Mutating a minibinder against a Pseudovibrio SnoaL-like protein

The target is a SnoaL-like domain-containing protein from Pseudovibrio.

Target sequence: METAYTIANRINSFFQNLDEGQWKTAQESLFDPVYLEDALCGAEPACQTSPQLAMDRMKAFLTRFDASLHYISNIIVESQEQKACARLYSTRTYHKTGASPPGFLKIYGIYEMSLVNSGGQWQIDFLKFSERFREGSSALLDLEPDAE

Starting binder sequence: GLSPEERELARQLEEIARRFRAAAARELPGASEEEREGITDYFLDIVKFSPAKIPFVARFSDEDMAVAARRYAAQYRKEQARKAGQ

Backbone model:
């Protein structure tokens, strides 16, 4: 029970950090190496990568928008000793003020994840998003990411 | 009987095991046979626990497998040190 709650809280925190632009904190939730499959972040076909490169991909994707919300629900966690997996539903919502109508994109799908406990901390070593359907304007995906 | 899906997952696991063992032998020359076996079992146990992960690990390049061998060895050693300190 406490372990499953801790893992679910880690997953919730990861997505909150992404939506709040806390890139370094989100990166700390990722194991080295991490395996990423997410077409929206350009990780299709799936690739093994580093936490920094995975975060670079996600940041490049998310900074195209002025707001994002990763709603997650129906989280089912299984764990044994130092390993865990999770499956959850997600609505990935992106908004850009002033974009051609509609100025939003919602993508509905499923995350499948696995985590390993490293030094008492649960870190994501596998992250796969499978889209079911979307609503809104895919043209938002053509927006430029923020430059630094 | 296994279903066709279960047979394919079993085949993929056998290939993953073969390739990881080869990578561990190359990447961990200072490790004893016992330690390499422990690291291999640790990695395979993690992969098997998350069946969704199996097809992706089966597609690893040799370089991906080498990275996995080094990183999961480090994780295994960390866990062994934690247990020894109990």
């Amino acid at each position: 029970m406490e372990t499953a709650y801790t893992i679910a809280n880690r997953i919730n925190s990861f997505f909150q950090n992404l939506d709040e632009g806390q890139w370094k904190t989100a990166q700390e939730s990722l194991f080295d190496p991490v395996y990423l499959e997410d077409a929206l972040c350009g990780a299709e076909p799936a690739c093994q990568t580093s936490p920094q490169l995975a975060m670079d991909r996600m940041k490049a994707f998310l900074t195209r928008f002025d707001a994002s919300l990763h709603y997650i629900s129906n989280i089912i966690v299984e764990s044994q000793e130092q390993k865990a997996c999770a499956r959850l539903y997600s609505t990935r919502t992106y908004h850009k003020t002033g974009a051609s109508p509609p100025g939003f994109l919602k993508i509905y799908g499923i995350y499948e994840m696995s985590l390993v406990n490293s030094g008492g901390q649960w870190q994501i070593d596998f992250l796969k998003f499978s889209e079911r359907f979307r609503e809104g304007s895919s043209a938002l995906l053509d927006l430029e990411p923020d430059a630094e | 009987g296994l279903s066709p899906e279960e047979r394919e997952l079993a085949r993929q696991l056998e290939e993953i095991a073969r390739r990881f063992r080869a990578a561990a032998a190359r990447e961990l020359p200072g490790a004893s046979e016992e330690e390499r076996e422990g690291i291999t079992d640790y990695f395979l146990d993690i992969v098997k626990f998350s069946p969704a992960k199996i097809p992706f690990v089966a597609r690893f390049s040799d370089e991906d497998m080498a990275v996995a061998a080094r990183r999961y060895a480090a994780q295994y050693r960390k866990e062994q040190a934690r247990k020894a300190g109990q």

All structures and binding outcomes described here are computed predictions, and none comes from an assay.

Trial 1 makes K53→H in the starting design, which is the first incumbent, or best design so far. K53, on binder helix 3, forms a salt bridge with target D125, hydrogen-bonds to S114 and rests on F126. When the mutation is applied, contact with the target is expected to weaken, so lysine stays. The variant cannot be placed reliably, but a shorter, mostly neutral histidine probably cannot replace the salt bridge.

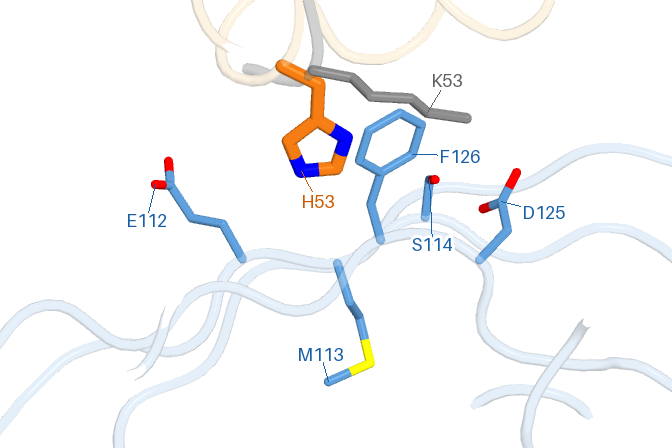
K53→H near target S114, D125 and F126, with the old side chain gray, the new one orange and target residues blue. The close-ups each come from a single predicted structure, whose polar contacts are dashed; the text counts only contacts that most of the models share.

Trial 2 tries A52→P, next door on helix 3, where alanine touches target F126. Next to the incumbent, the variant is predicted to bind about equally well, and it is not kept. Proline touches target E112 instead, perhaps trading one small contact for another.

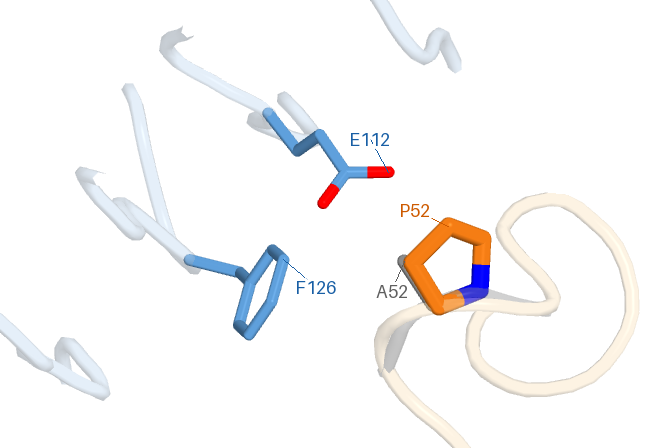
A52→P with target E112 and F126.

Trial 3 combines I46→E, F49→H and E79→Y. On helix 2, I46 meets target K83 and V116, while F49 spreads over target E78 to Q80 and K83 to C85. On helix 4, E79 hydrogen-bonds to target Q82. Once these mutations are made, the binder is predicted to grip far more loosely, and all are dropped. No dependable structure emerges. Making two hydrophobic contacts polar is a plausible cause, though no single mutation can be blamed.

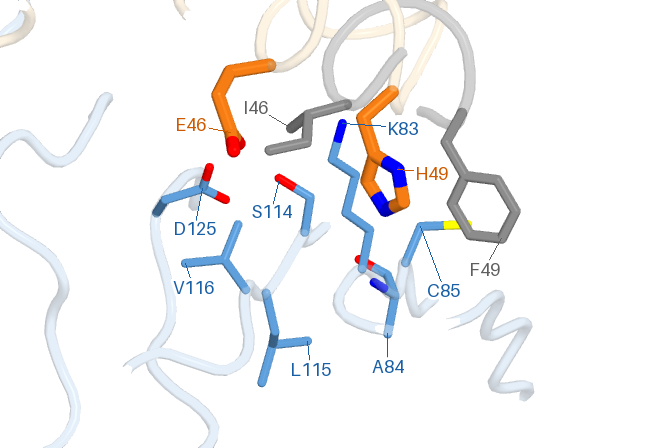
F49→H and I46→E near target K83, A84, C85 and V116.

Trial 4 makes R71→A on helix 4, where arginine lies against target D32 and P33 and forms a salt bridge with D32. Following the mutation, the complex shows improved predicted binding, and this variant becomes the incumbent. Alanine retains only the P33 contact, which binder Y72 loses. An exposed salt bridge may have been worth less than the cost of holding a long, flexible side chain in place.

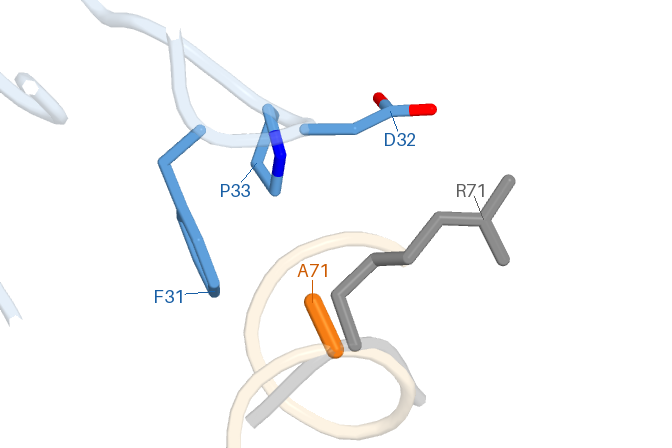
R71→A beside target F31, D32 and P33.

Trial 5 tries V67→M on helix 4, where valine touches target P33 and Q48. In this binder, the mutation reduces computed binding, so valine remains. Methionine touches the same two residues, leaving the loss unexplained by contacts, although a compact side chain may simply fit better.

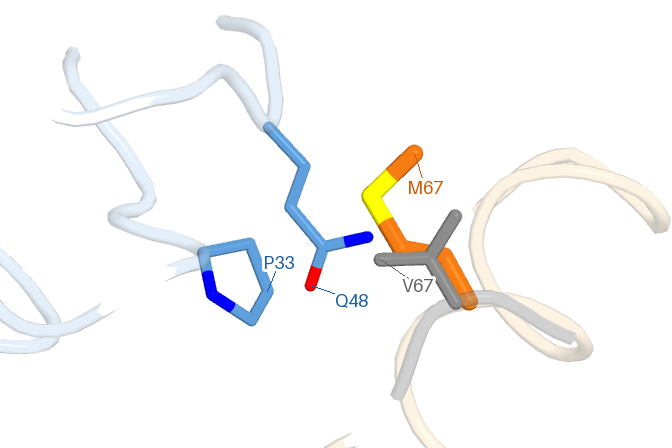
V67→M with target P33 and Q48.

Trial 6 takes E79→Y alone, at a glutamate lying against target Q82. The variant's predicted affinity is roughly maintained, and the incumbent stands. Tyrosine also lies against Q82. This tolerance suggests that the trouble in trial 3 comes from one or both helix 2 mutations.

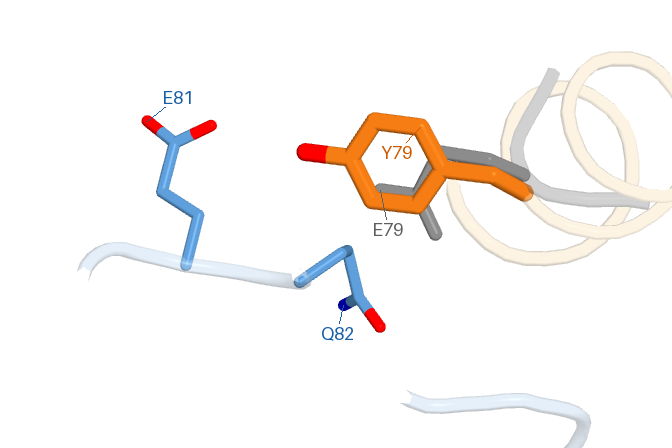
E79→Y near target E81 and Q82.

Trial 7 makes Y72→H on helix 4, where tyrosine contacts target F31 and hydrogen-bonds to D125. With histidine in place, binding is expected to persist about unchanged, and tyrosine is retained. Histidine touches target P33 instead. Binder Q75 and E79 gain hydrogen bonds to the backbone of target D32 and G119, respectively, while binder I46, D64 and V67 each lose a contact. The gains and losses may cancel.

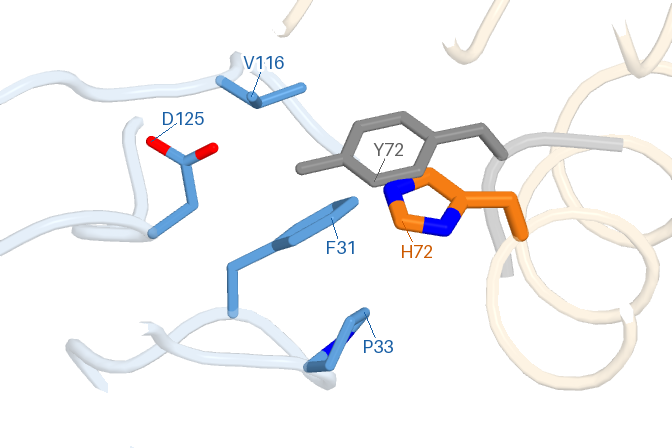
Y72→H among target F31, P33, V116 and D125.

Trial 8 combines K53→R, F60→W and A68→Q. K53 engages target S114, D125 and F126, the loop residue F60 rests on target Y35 and Q48, and A68 on helix 4 just grazes Q48. Compared with the incumbent, the variant binds far worse in the prediction and is discarded. Its placement is uncertain. All three side chains grow, so crowding is possible, but their effects cannot be separated.

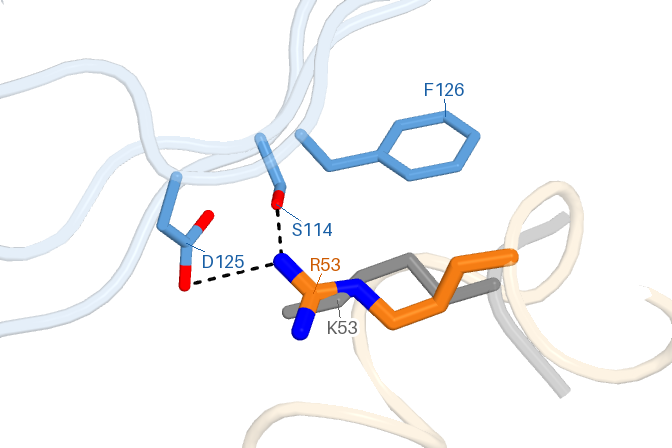
K53→R with target S114, D125 and F126.

Trial 9 introduces S50→N, K53→D and R59→F. The loop residue S50 skims target A84, C85 and S114, K53 pairs with target D125, and R59 on helix 3 has no lasting target contact. With these mutations made, the modelled grip is looser than the incumbent's, and none is kept. N50 contacts target C85 and hydrogen-bonds to S114. D53 keeps the S114 bond and F126 contact but loses the salt bridge. A negative charge near D125 is a likely cost, though it is not tested alone.

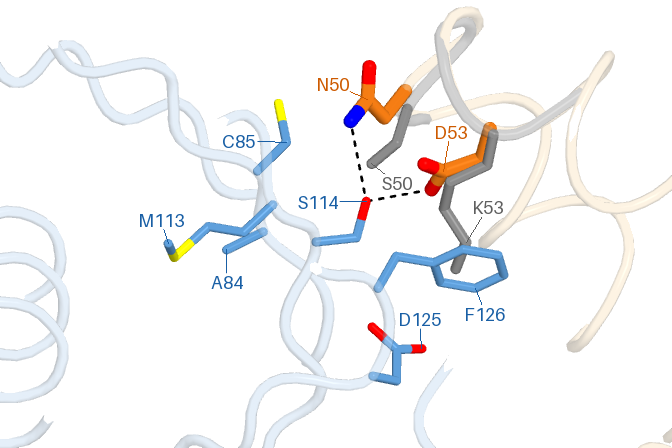
K53→D and S50→N near target C85, S114, D125 and F126.

Trial 10 makes F60→L, replacing the ring that rests on target Y35 and Q48. After this mutation, the complex shows better computed binding, and leucine joins the incumbent. It keeps both contacts, and binder A52 gains one with target E112. The smaller side chain may let the binder settle more comfortably.

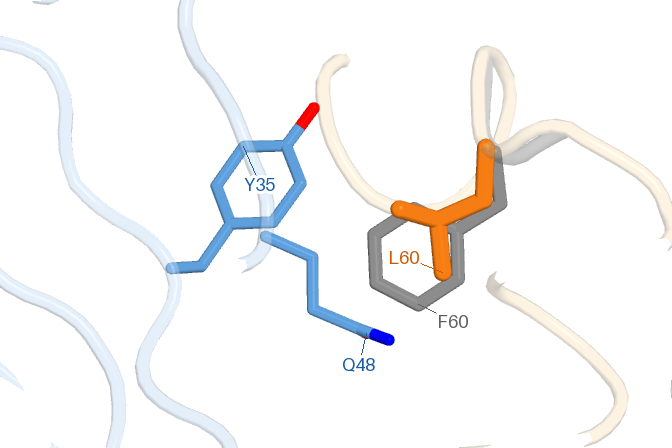
F60→L beside target Y35 and Q48.

Trial 11 tries K53→I, with lysine still meeting target S114, D125 and F126. In this binder, the mutation sharply reduces predicted binding and is rejected. Isoleucine touches F126 but can form neither the hydrogen bond nor the salt bridge. Binder A52 also loses target E112 and F126, and binder F56 loses target A46. Hydrophobic contact alone seems insufficient at position 53.

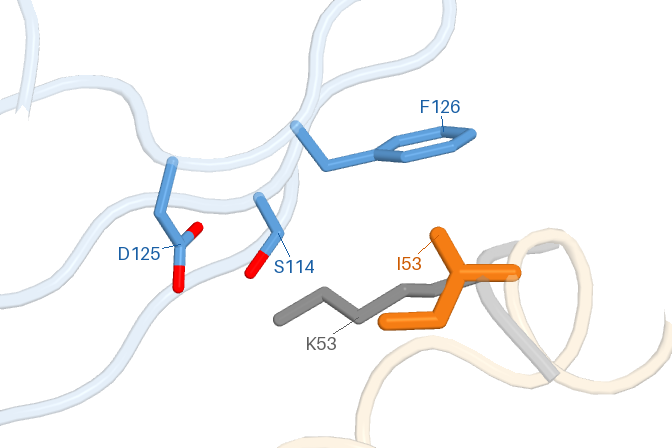
K53→I with target S114, D125 and F126.

Trial 12 makes F49→V, where the ring covers target E78 to Q80 and K83 to C85. The variant's computed affinity decreases, so phenylalanine stays. Valine reaches only A84 and C85. A new salt bridge joins binder K83 to target E81, but binder E79 loses a hydrogen bond to target Q82, and A52 parts from target E112. Valine is probably too small to cover these strands.

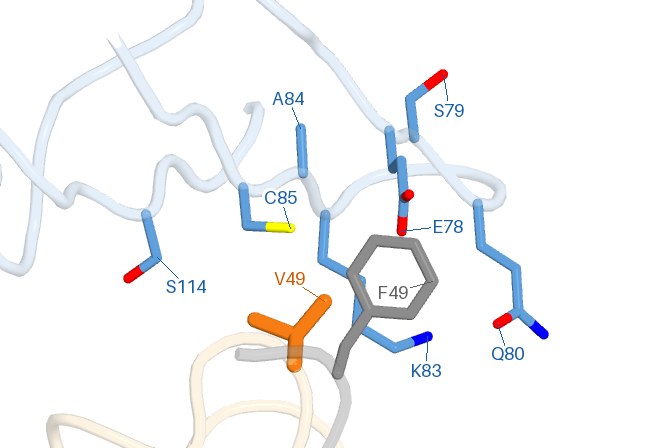
F49→V against target E78 to Q80 and K83 to C85.

Trial 13 combines S50→L, D64→E and A71→S. S50 lightly brushes target C85, M113, S114 and F126. On helix 4, D64 touches target Q48 and makes a backbone hydrogen bond with it, while A71 grazes target F31 to P33. When all three are applied, binding is expected to stay about level, and the incumbent holds. Leucine packs against all four of serine's neighbors, E64 preserves the Q48 contacts, and S71 hydrogen-bonds to the backbone of target D32. Binder A52 loses target E112 and F126. The added contacts bring no clear net benefit.

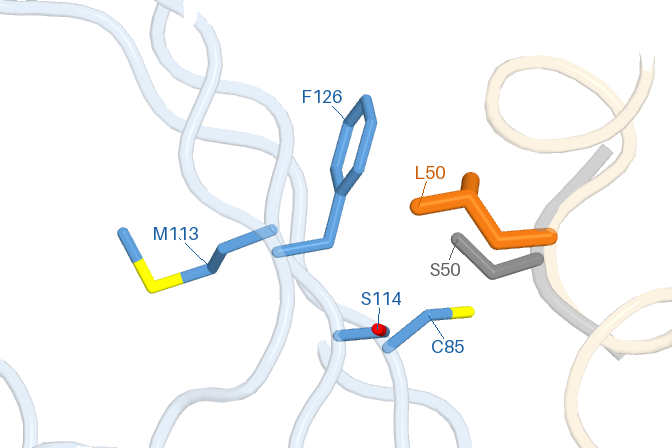
S50→L among target C85, M113, S114 and F126.

Trial 14 takes S50→L alone, starting from the same light serine contacts. Next to the incumbent, this variant is predicted to bind better, and it takes over. Leucine sits against target C85, M113 and F126, probably filling a hydrophobic space that serine leaves open, although A52 again loses both contacts. The comparison suggests that D64→E, A71→S or the pair offsets this benefit in trial 13.

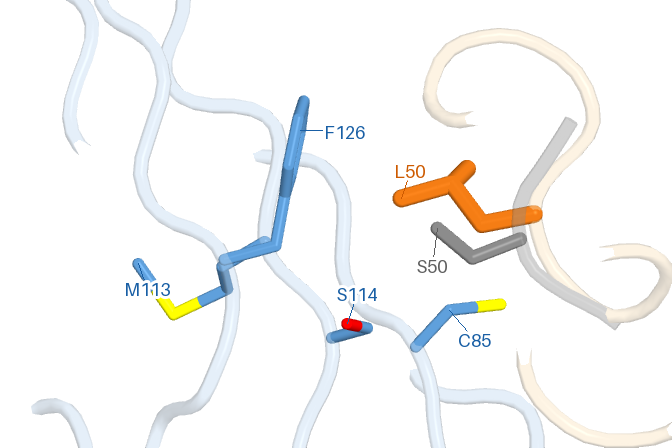
S50→L alone, with target C85, M113, S114 and F126.

Trial 15 makes Q80→M on binder helix 4, at a position with no persistent target contact. Once it is made, the binder is expected to grip about as tightly as the incumbent, which is retained. Methionine does not engage the target either, which likely explains the indifference.

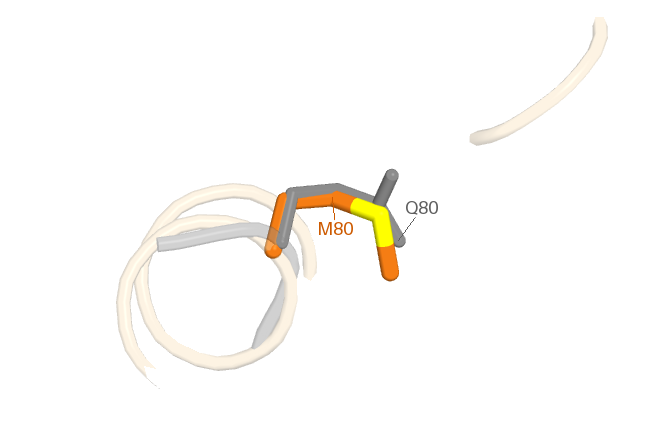
Binder Q80→M, with no target residue near enough to draw.

Trial 16 introduces Q12→L, E79→A and R82→Y. Q12 on helix 1 has no regular target partner, while on helix 4 E79 lies against target Q82 and R82 only grazes it. Following these mutations, modelled binding is essentially unchanged, and none is carried forward. L12 stays out of contact, A79 skims target Q82 and S118, and Y82 skims S118. Such marginal contacts probably contribute little.

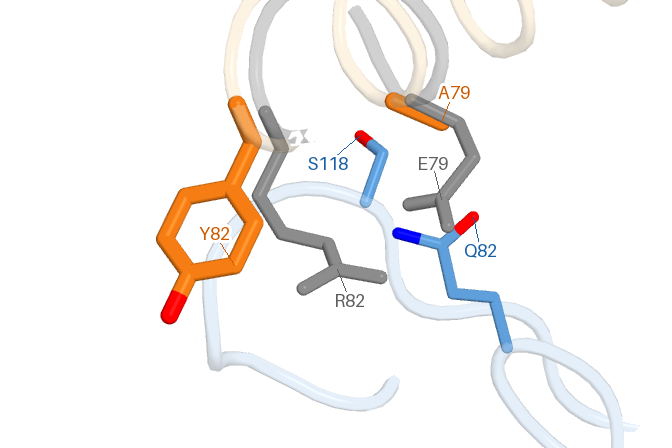
E79→A and R82→Y near target Q82 and S118.

Trial 17 tries P55→R on helix 3, where proline has no sustained target contact. In this binder, the mutation greatly reduces predicted binding, so proline stays. Arginine finds no steady target partner either. Binder F56 exchanges target E37 and K128 for C47, while D45 gains target K83 and A52 gains target F126. These shifts do not readily explain so large a loss. The rigid proline may help position helix 3.

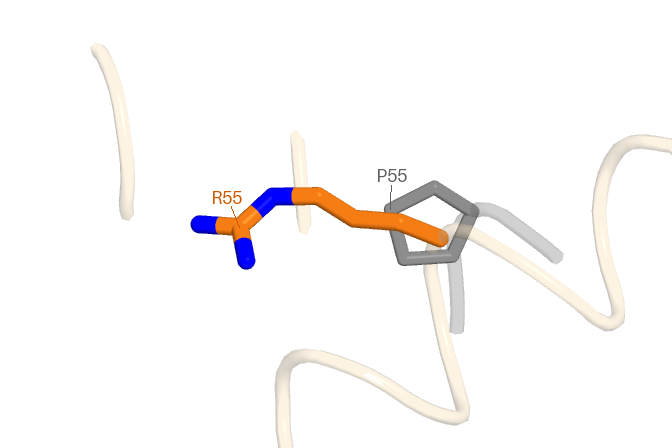
P55→R, with no target residue within drawing range.

Trial 18 combines K48→G on helix 2 with M65→I and R82→Y on helix 4. Neither K48 nor M65 steadily touches the target, and R82 just reaches target Q82. The variant's predicted affinity increases, making it the incumbent. G48 and I65 remain out of contact, but Y82 lies on target G119 and G120, whose lack of side chains may let a flat ring approach. Binder D45 gains a salt bridge with target K83, and A71 settles on target P33, while I46, F49 and L50 lose target K83, E78 and M113, respectively. The credit belongs to the set, especially as R82→Y brings no gain in the combination of trial 16.

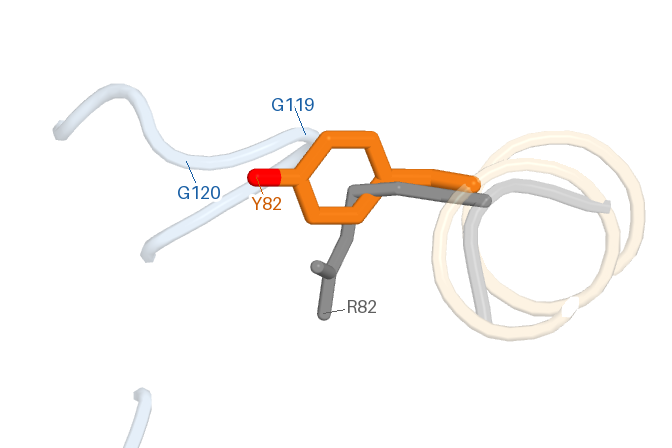
R82→Y beside target G119 and G120, with the old binder laid onto the new pose.

The best design overall carries K48→G, S50→L, F60→L, M65→I, R71→A and R82→Y, and is predicted to bind far better than the start.

Final binder sequence: GLSPEERELARQLEEIARRFRAAAARELPGASEEEREGITDYFLDIVGFLPAKIPFVARLSDEDIAVAARAYAAQYRKEQAYKAGQ

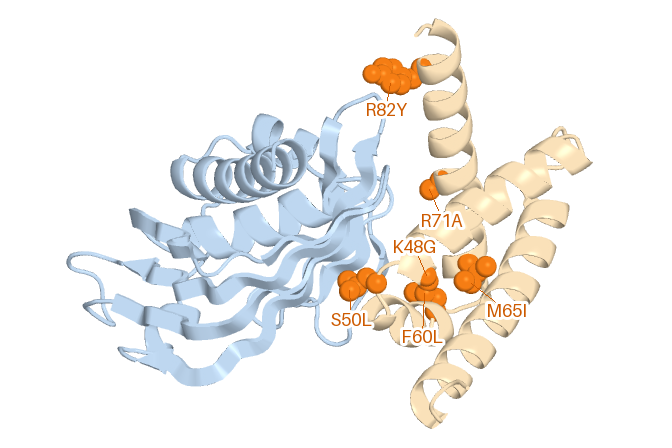
The final complex, with the target pale blue, the binder pale orange and side chains that differ from the start as orange spheres.

Against this target, the predictions favor hydrophobic cover of the strands alongside a well-placed positive charge. That means a broad aromatic ring at binder position 49 over target Q80 and K83 to C85, leucine at 50 beside target F126, and lysine at 53 reaching target S114 and D125. Binder I46 on target V116, F56 on target Y35 and A46 to Q48, and D45 paired with target K83 also carry the modelled interface, though no trial isolates them.

Near target P33 and Q48, the predictions favor modest side chains: leucine over phenylalanine at 60, valine over methionine at 67 and alanine over arginine at 71. Tyrosine at 82 on the target's glycine loop is supported only together with G48 and I65. Binder positions 52, 72, 79 and 80 tolerate the single mutations tried without benefiting. The changes to avoid are replacing K53, shrinking F49, making positions 46 and 49 polar together, and exchanging P55 for arginine, even though that proline has no steady contact with the target.